# Designing a nanobody against a glyoxalase-like domain protein from Spirochaetota

Target: MVFDHVGYRSYQKREKEFYYKPNKVWITDAQMHPFKVEWLRYEDDSPVPEPVKSQPHIGFRVDNLEQAMKDLEILLGPMRIDEHKRVVFCRSQDGVVVELLEISPDI

Starting nanobody, numbered sequentially along the chain: QVQLAESGGGLVQPGGSLRLSCSASGGISNIEWVGWYRQAPGKQRELVASINLALGGLTNYADSVKGRFTISRDNVEKRVYLEMNNLKPEDTAVYYCNAYAYYKDYWGQGTQVTVSS

This is the structural model for those sequences.
């Protein structure tokens, strides 16, 4: 499992936000941040549940999503983001919000 | 390249029904959200119904159409429908299909719905 990003909720508009319509959230590109931070600014009627909106989360890339999530509490997903990427938000036994990312190669 | 096509518009009397269809050419495999918008002459385009495919098909409706309009999808034919019942003159507008995939919005050309006696 490989570290990918840290997500933090933002209450302010930030530069170079892009909108992810299904979650009603404005997001910044973590690759452009020196500490791999992804800022998330949720609209008031976002369908994303708590604690996913309110708590910071740590993103990890995994080889198999179902295997990686099997001992974790599922908070949201699994959901497919694009042809190559599925994600799931989980909570660890000690209460950490984790986003697991399965990225398939272009074969 | 994604191209959307609407069909099913037309002229109908008050109280009547129409079913709009939205399809995508080019074999789109990752549409995450679909909405039906409408625009009457001189008014701003407004969202009337949506289906959130990224979140298991969660639907949402504008208050003005709740109980009369139903959005649905057919996974086999890969189509999204808007069933419009008990149509009123206020529903007269051009209806547009909008699909969201890979952080991009795609729009159809629109189909006219006219509700008149």

Every structure and every effect on binding described here comes from computation, not from measurement.

## Step 1

What happens to the nanobody with valine in place of Ala54 and arginine in place of Lys104? Ala54, in CDR2, rests on target Pro22, while Lys104, in CDR3, has no stable contact.

Predicted affinity is lower, and the starting design remains the incumbent, the best so far. The model finds no reliable placement for the variant, so neither mutation can be singled out.

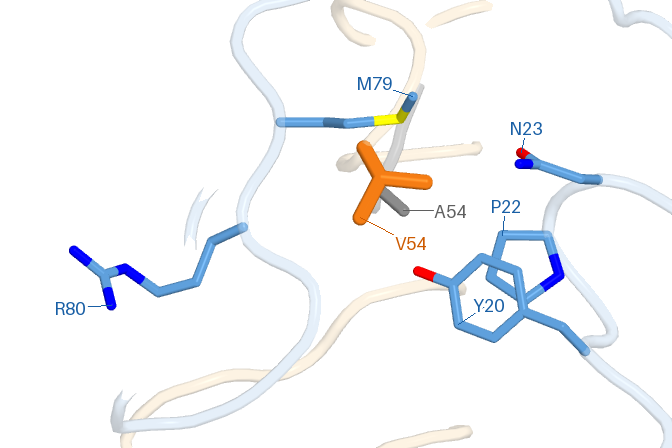
Valine in place of Ala54 near target Pro22 and Met79, with the old side chain gray, the new one orange and target residues blue. Only one of the repeated predictions is pictured each time, with dashes for its possible hydrogen bonds; the discussion ignores those that don't recur across predictions.

## Step 2

How does CDR1 fare with arginine in place of Asn30 and valine in place of Glu32? Asn30 grazes target Arg80; Glu32 packs against target Tyr20 and hydrogen-bonds to it.

The modelled interface deteriorates, and the pose becomes uncertain. Valine cannot make the side-chain hydrogen bond, and the new arginine may be repelled by target Arg80.

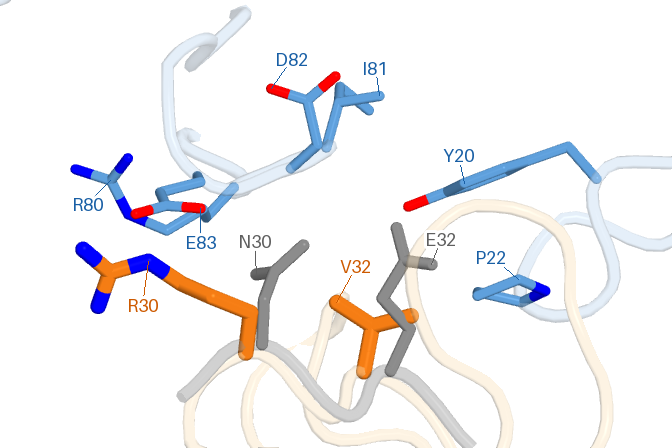
Valine in place of Glu32 and arginine in place of Asn30, near target Tyr20 and Arg80.

## Step 3

What about serine in place of Asn30 and methionine in place of Tyr100? Asn30 is peripheral, but Tyr100, in CDR3, hydrogen-bonds to the backbone of target Tyr19 and lies against Tyr20, Lys21 and Pro22.

The variant is less likely to bind, by the model, and has no convincing pose. Methionine is hydrophobic but lacks the ring and hydroxyl that probably suit this stretch.

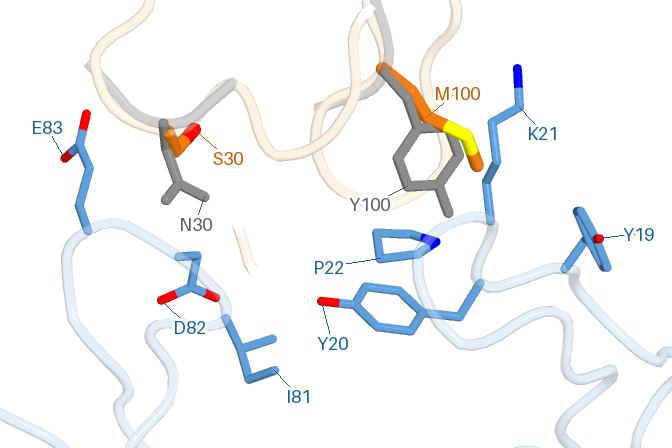
Methionine in place of Tyr100 and serine in place of Asn30, overlaid near target Tyr19 to Pro22.

## Step 4

What if serine in place of Asn30 is paired with aspartate in place of Tyr103? This CDR3 tyrosine packs against target Phe18 and Tyr20.

The pair is predicted to weaken binding, leaving the placement unresolved. A short, charged side chain is probably a poor partner for aromatic rings, although the serine may also contribute.

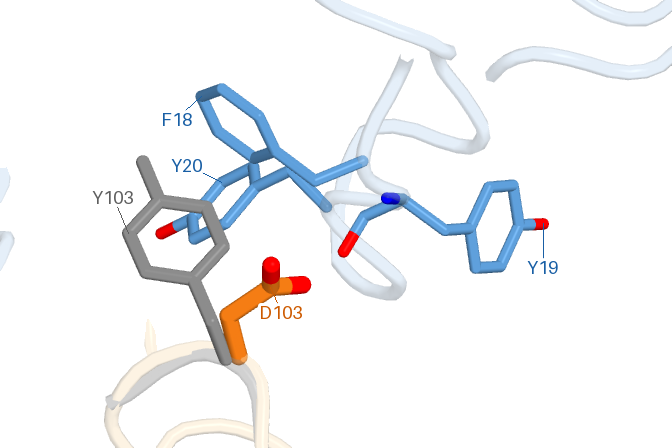
Aspartate in place of Tyr103, overlaid near target Phe18 and Tyr20.

## Step 5

What follows from aspartate in place of both Ser29 and Glu32? Ser29, in CDR1, has no lasting contact, whereas Glu32 bonds to target Tyr20.

Predicted affinity drops, and no dependable pose emerges. Aspartate keeps glutamate's charge but is one carbon shorter, so it may not reach Tyr20.

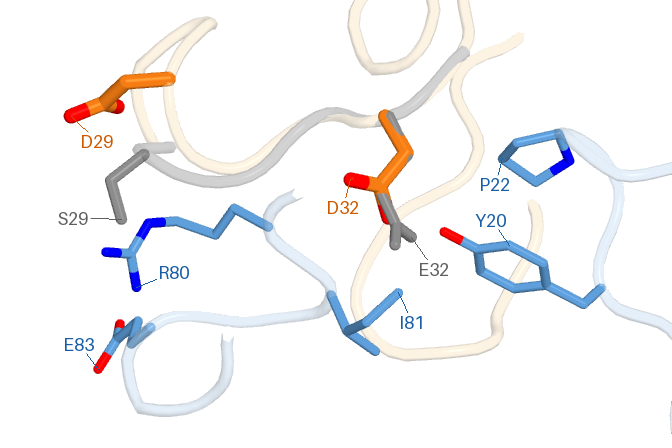
Aspartate in place of Glu32 and Ser29, overlaid near target Tyr20 and Arg80.

## Step 6

What is the effect of tyrosine in place of Ala54, phenylalanine in place of Tyr102 and tryptophan in place of Tyr103? The old residues touch, respectively, target Pro22, Asp82 and Glu83, and Phe18 and Tyr20.

The modelled interface deteriorates. Larger rings at 54 and 103 could crowd the site, but without a trustworthy pose that remains conjecture.

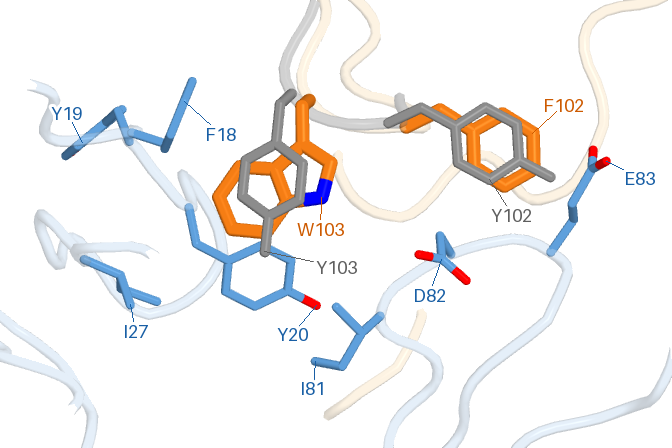
Tryptophan in place of Tyr103 and phenylalanine in place of Tyr102, near target Phe18, Tyr20 and Asp82.

## Step 7

How does the design respond to leucine in place of both Glu32 and Tyr100? Each packs on target Tyr20; Glu32 also hydrogen-bonds to it, and Tyr100 to the target's Tyr19 backbone.

By the model, it is less likely to bind, and its position is unclear. Leucine's side chain can pack but cannot hydrogen-bond, which may explain the loss.

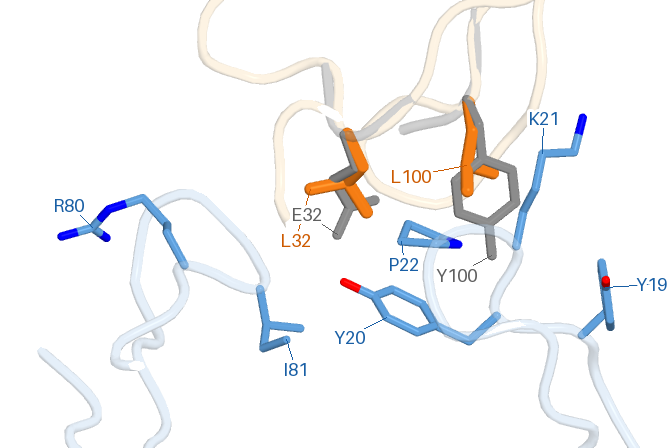
Leucine in place of Tyr100 and Glu32, overlaid near target Tyr19 to Pro22.

## Step 8

What happens with glutamine in place of Glu32 and tyrosine in place of Leu55? Glu32 engages target Tyr20, and Leu55, in CDR2, leans on target Pro47.

Predicted affinity is much higher, and this variant becomes the incumbent. Gln32 keeps the bond to target Tyr20, packs on Pro22 and hydrogen-bonds to the backbone of Arg80 and Ile81. Unlike a carboxylate, its amide can donate hydrogen bonds as well as accept them. Tyr55 bonds to target Asn23 and covers Pro47, Leu76 and Met79, fitting a hydrophobic patch with a polar edge.

Elsewhere, binder Tyr102 gains target Arg80, while binder Trp33 and Asn52 stop packing on target Pro22. Both mutations plausibly help, but their shares cannot be separated.

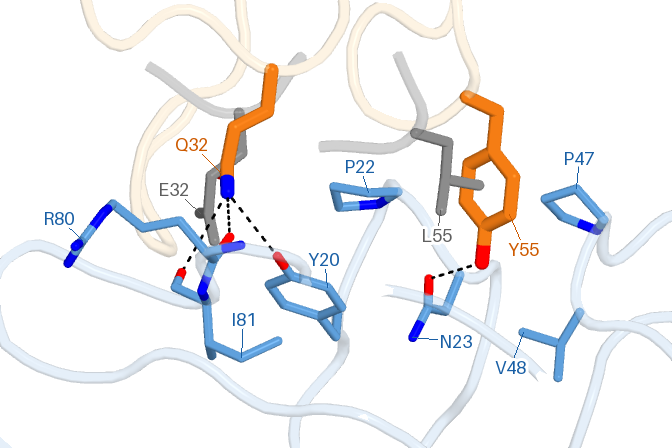
Tyrosine in place of Leu55 and glutamine in place of Glu32, near target Tyr20, Asn23, Pro47 and Arg80.

## Step 9

What comes of valine in place of Ala54, isoleucine in place of Tyr55 and lysine in place of Ala101? Ala54 touches target Pro22, Tyr55 spans target Asn23 and the hydrophobic patch, and Ala101, in CDR3, has no steady partner.

The modelled interface deteriorates sharply, with no credible pose. Isoleucine lacks tyrosine's reach and hydroxyl, making it a reasonable suspect.

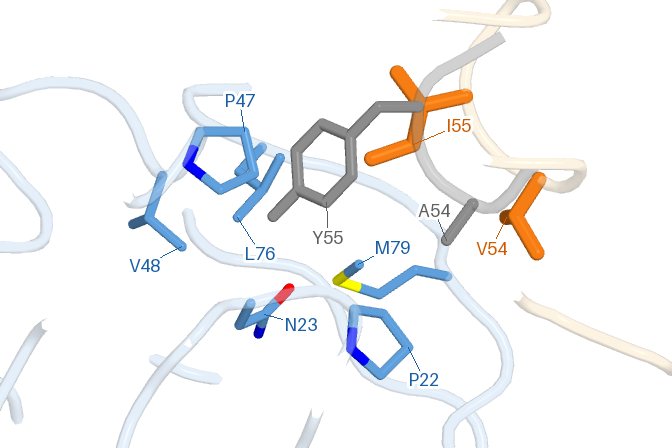
Isoleucine in place of Tyr55 and valine in place of Ala54, overlaid near target Pro22, Asn23 and Pro47.

## Step 10

How does CDR3 fare with isoleucine in place of Asn98 and serine in place of Asp105? Both old residues hold target Lys21, by a hydrogen bond and a salt bridge respectively.

These mutations are predicted to weaken binding greatly, and the model cannot settle on a placement. The lysine's positive charge probably needs the polar and acidic partners they remove.

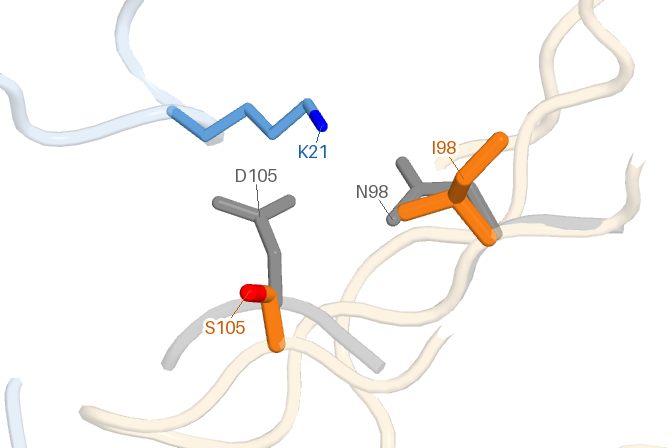
Serine in place of Asp105 and isoleucine in place of Asn98, overlaid near target Lys21.

## Step 11

What about leucine in place of Tyr55 and aspartate in place of Tyr102? The first tyrosine bonds to target Asn23; the second lies along target Arg80 to Glu83.

Predicted affinity is far lower, and the pose is uncertain. Leucine gives up the hydrogen bond, while aspartate may be repelled by target Asp82 and Glu83.

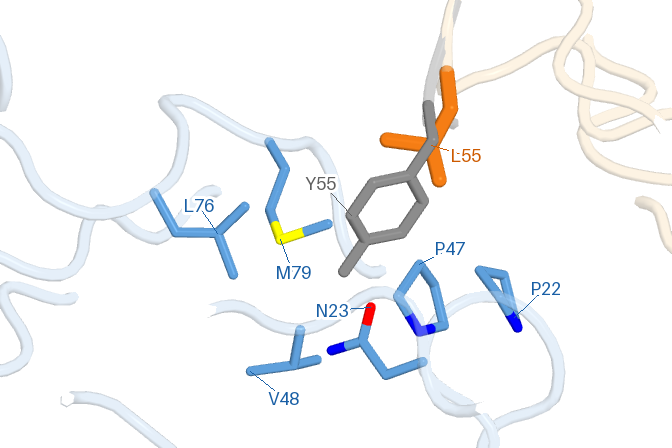
Leucine in place of Tyr55, overlaid near target Asn23, Pro47 and Leu76.

## Step 12

What results from arginine in place of Gln32, valine in place of Tyr100 and leucine in place of Tyr102? Gln32 links target Tyr20 to the Arg80 and Ile81 backbone, Tyr100 covers target Lys21 and Pro22, and Tyr102 follows target Arg80 to Glu83.

The variant is much less likely to bind, by the model, which cannot place it reliably. Arginine may be too long for glutamine's site, and broad aromatic surfaces disappear too.

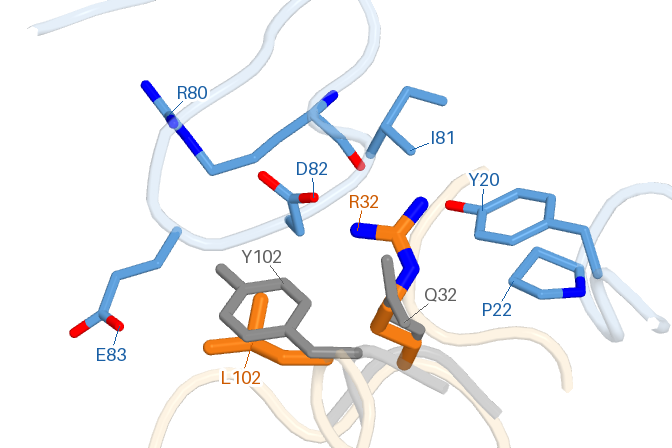
Arginine in place of Gln32 and leucine in place of Tyr102, overlaid near target Tyr20 and Arg80 to Glu83.

## Step 13

What happens with glutamate in place of Trp33, valine in place of Tyr100 and lysine in place of Tyr102? Trp33, in CDR1, and Tyr100 pack on target Lys21; Tyr102 reaches target Asp82 and Glu83.

The modelled interface deteriorates badly, and no firm pose remains. The new charges look complementary to the target's, but apparently cannot make up for the lost aromatic packing.

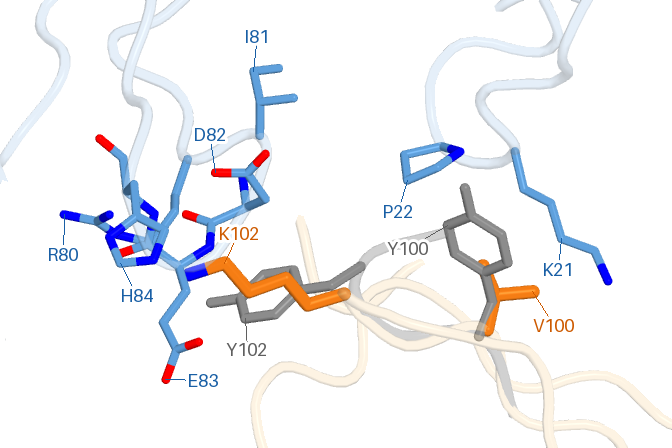
Lysine in place of Tyr102 and valine in place of Tyr100, overlaid near target Lys21, Asp82 and Glu83.

## Step 14

What is the effect of aspartate in place of Tyr55 and tyrosine in place of Asp105? Tyr55 covers the target's hydrophobic patch, and Asp105 pairs with target Lys21.

The exchange is predicted to weaken binding severely, leaving the placement in doubt. It likely puts a charge against nonpolar surface while removing one that balanced the lysine.

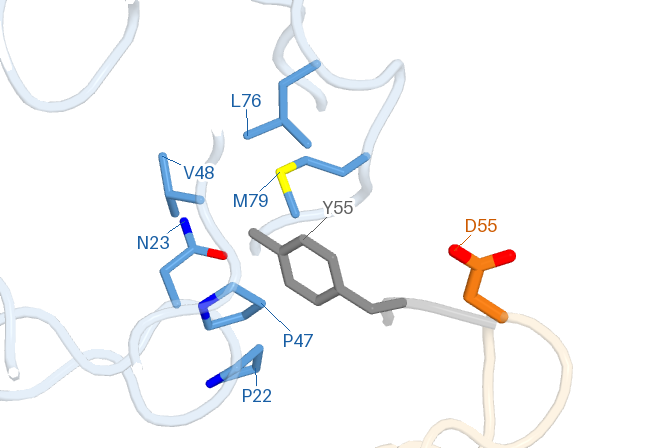
Aspartate in place of Tyr55, overlaid near target Pro47, Leu76 and Met79.

## Step 15

What follows from glycine in place of Asn30, valine in place of Ala54 and lysine in place of Ala101? Of the old residues, only Ala54 has a steady contact, with target Pro22.

Predicted affinity is higher, and all three mutations pass into the new incumbent. Val54 packs on target Pro22 and Met79, while Gly30 and Lys101 form no stable contacts. Binder Tyr55 trades packing on target Met79 for Asn23, Tyr100 bonds to the target's Lys21 backbone, and Tyr103 gains target Tyr19.

Valine may fill a small hydrophobic gap, but it also appeared in steps 1 and 9, so its value seems to depend on context. Step 9 included Lys101 too, which points to its Ile55, or its lack of Gly30, as the problem.

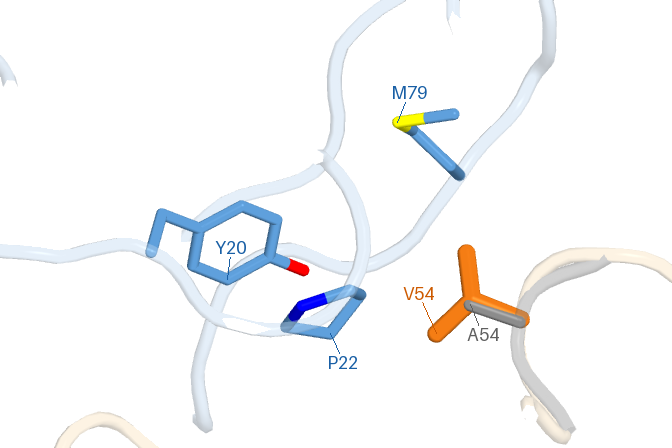
Valine in place of Ala54, near target Pro22 and Met79.

## Step 16

How does the design respond to alanine in place of Asn52, aspartate in place of Tyr102 and leucine in place of Tyr103? Asn52, in CDR2, bonds to the target's Pro22 backbone. Tyr102 lies along target Ile81 to Glu83, and Tyr103 against target Phe18 to Tyr20 and Ile81.

By the model, it is far less likely to bind, with no reliable pose. Losing a hydrogen bond and aromatic packing, and adding an acid near target acids, could all contribute.

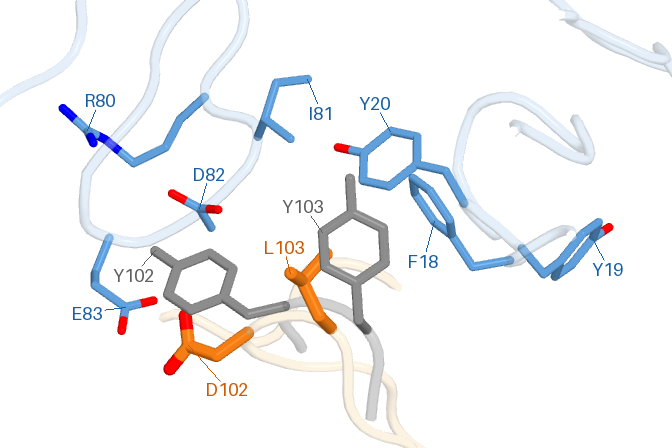
Leucine in place of Tyr103 and aspartate in place of Tyr102, overlaid near target Phe18, Tyr20 and Asp82.

## Step 17

What about valine in place of Leu58, phenylalanine in place of Tyr102 and leucine in place of Tyr103? Leu58, in CDR2, only brushes target Pro47; the tyrosines cover target Ile81 to Glu83 and Phe18 to Tyr20.

The modelled interface deteriorates. Val58 has no steady contact, and Phe102 packs on target Arg80, Asp82 and Glu83. Leu103 keeps target Tyr20 and Ile81 but loses Phe18 and Tyr19.

Binder Tyr100 gains packing on target Tyr20, but Gln32 loses its bonds to target Tyr20 and Ile81, and framework Tyr37 its bond to target Lys21. Smaller side chains may loosen the interface beyond their own positions.

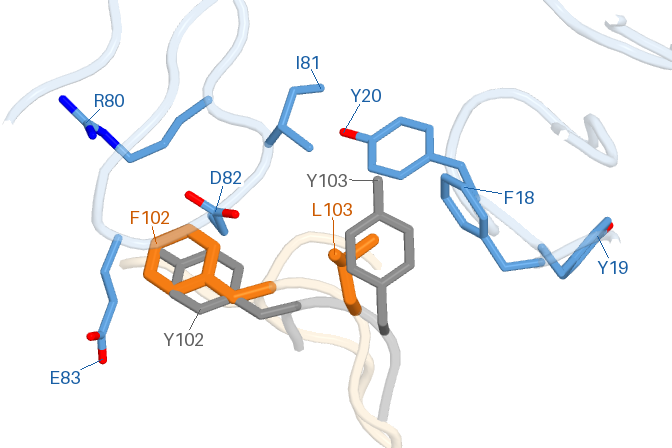
Leucine in place of Tyr103 and phenylalanine in place of Tyr102, near target Phe18, Tyr20 and Ile81.

## Step 18

What happens with aspartate in place of both Gln32 and Asn52, and phenylalanine in place of Tyr55? Gln32 hydrogen-bonds to target Tyr20, Arg80 and Ile81, Asn52 to the target's Pro22 backbone, and Tyr55 to target Asn23.

Predicted affinity is much lower, and the placement is unresolved. The shapes are similar, but all three side chains lose their hydrogen-bond donors, a plausible cause.

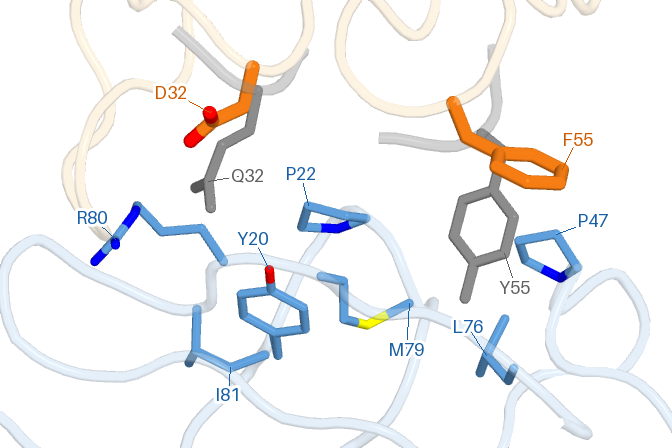
Phenylalanine in place of Tyr55 and aspartate in place of Gln32, overlaid near target Tyr20, Pro47 and Arg80.

## Step 19

What comes of tyrosine in place of Gln32, leucine in place of Asn52 and phenylalanine in place of Tyr103? The two amides bond to the target's backbone, and Tyr103 packs on the target's aromatic stretch.

The mutations are predicted to weaken binding greatly, with no convincing pose. Losing the amides seems a likelier cause than the conservative change at 103, though none is tested alone.

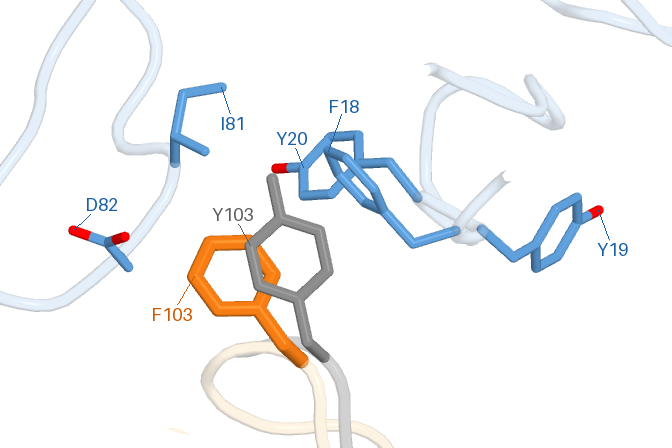
Phenylalanine in place of Tyr103, overlaid near target Phe18, Tyr20 and Ile81.

## What this target wants from a binder

The best design is the incumbent from step 15, carrying Gly30, Gln32, Val54, Tyr55 and Lys101. Its interface is modelled with confidence, and its predicted affinity is far higher than the starting nanobody's.

Final nanobody: QVQLAESGGGLVQPGGSLRLSCSASGGISGIQWVGWYRQAPGKQRELVASINLVYGGLTNYADSVKGRFTISRDNVEKRVYLEMNNLKPEDTAVYYCNAYKYYKDYWGQGTQVTVSS

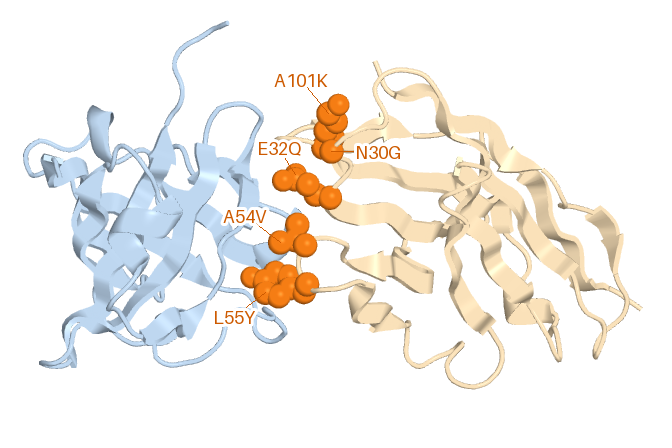
The final complex, with the target pale blue, the binder pale orange and side chains that differ from the start as orange spheres.

Because mutations always came in groups, the preferences at single positions are inferences. The predictions favor amides facing the target's backbone: binder Gln32 at Arg80 and Ile81, where it also reaches Tyr20, and binder Asn52 at Pro22. They favor surrounding target Lys21 with the charge of binder Asp105, hydrogen bonds from Asn98 and Tyr37, and packing from Trp33 and Tyr100.

They also favor tyrosines at binder positions 55, for target Asn23, Pro47 and Leu76; 102, for target Ile81 to Glu83; and 103, for target Phe18 to Tyr20. Alongside Tyr55, a small hydrophobic residue such as Val54 suits target Pro22 and Met79.

The predictions argue against replacing these rings with aliphatic or charged side chains, stripping hydrogen-bond donors from binder positions 32, 52 and 55, or depriving target Lys21 of its polar partners.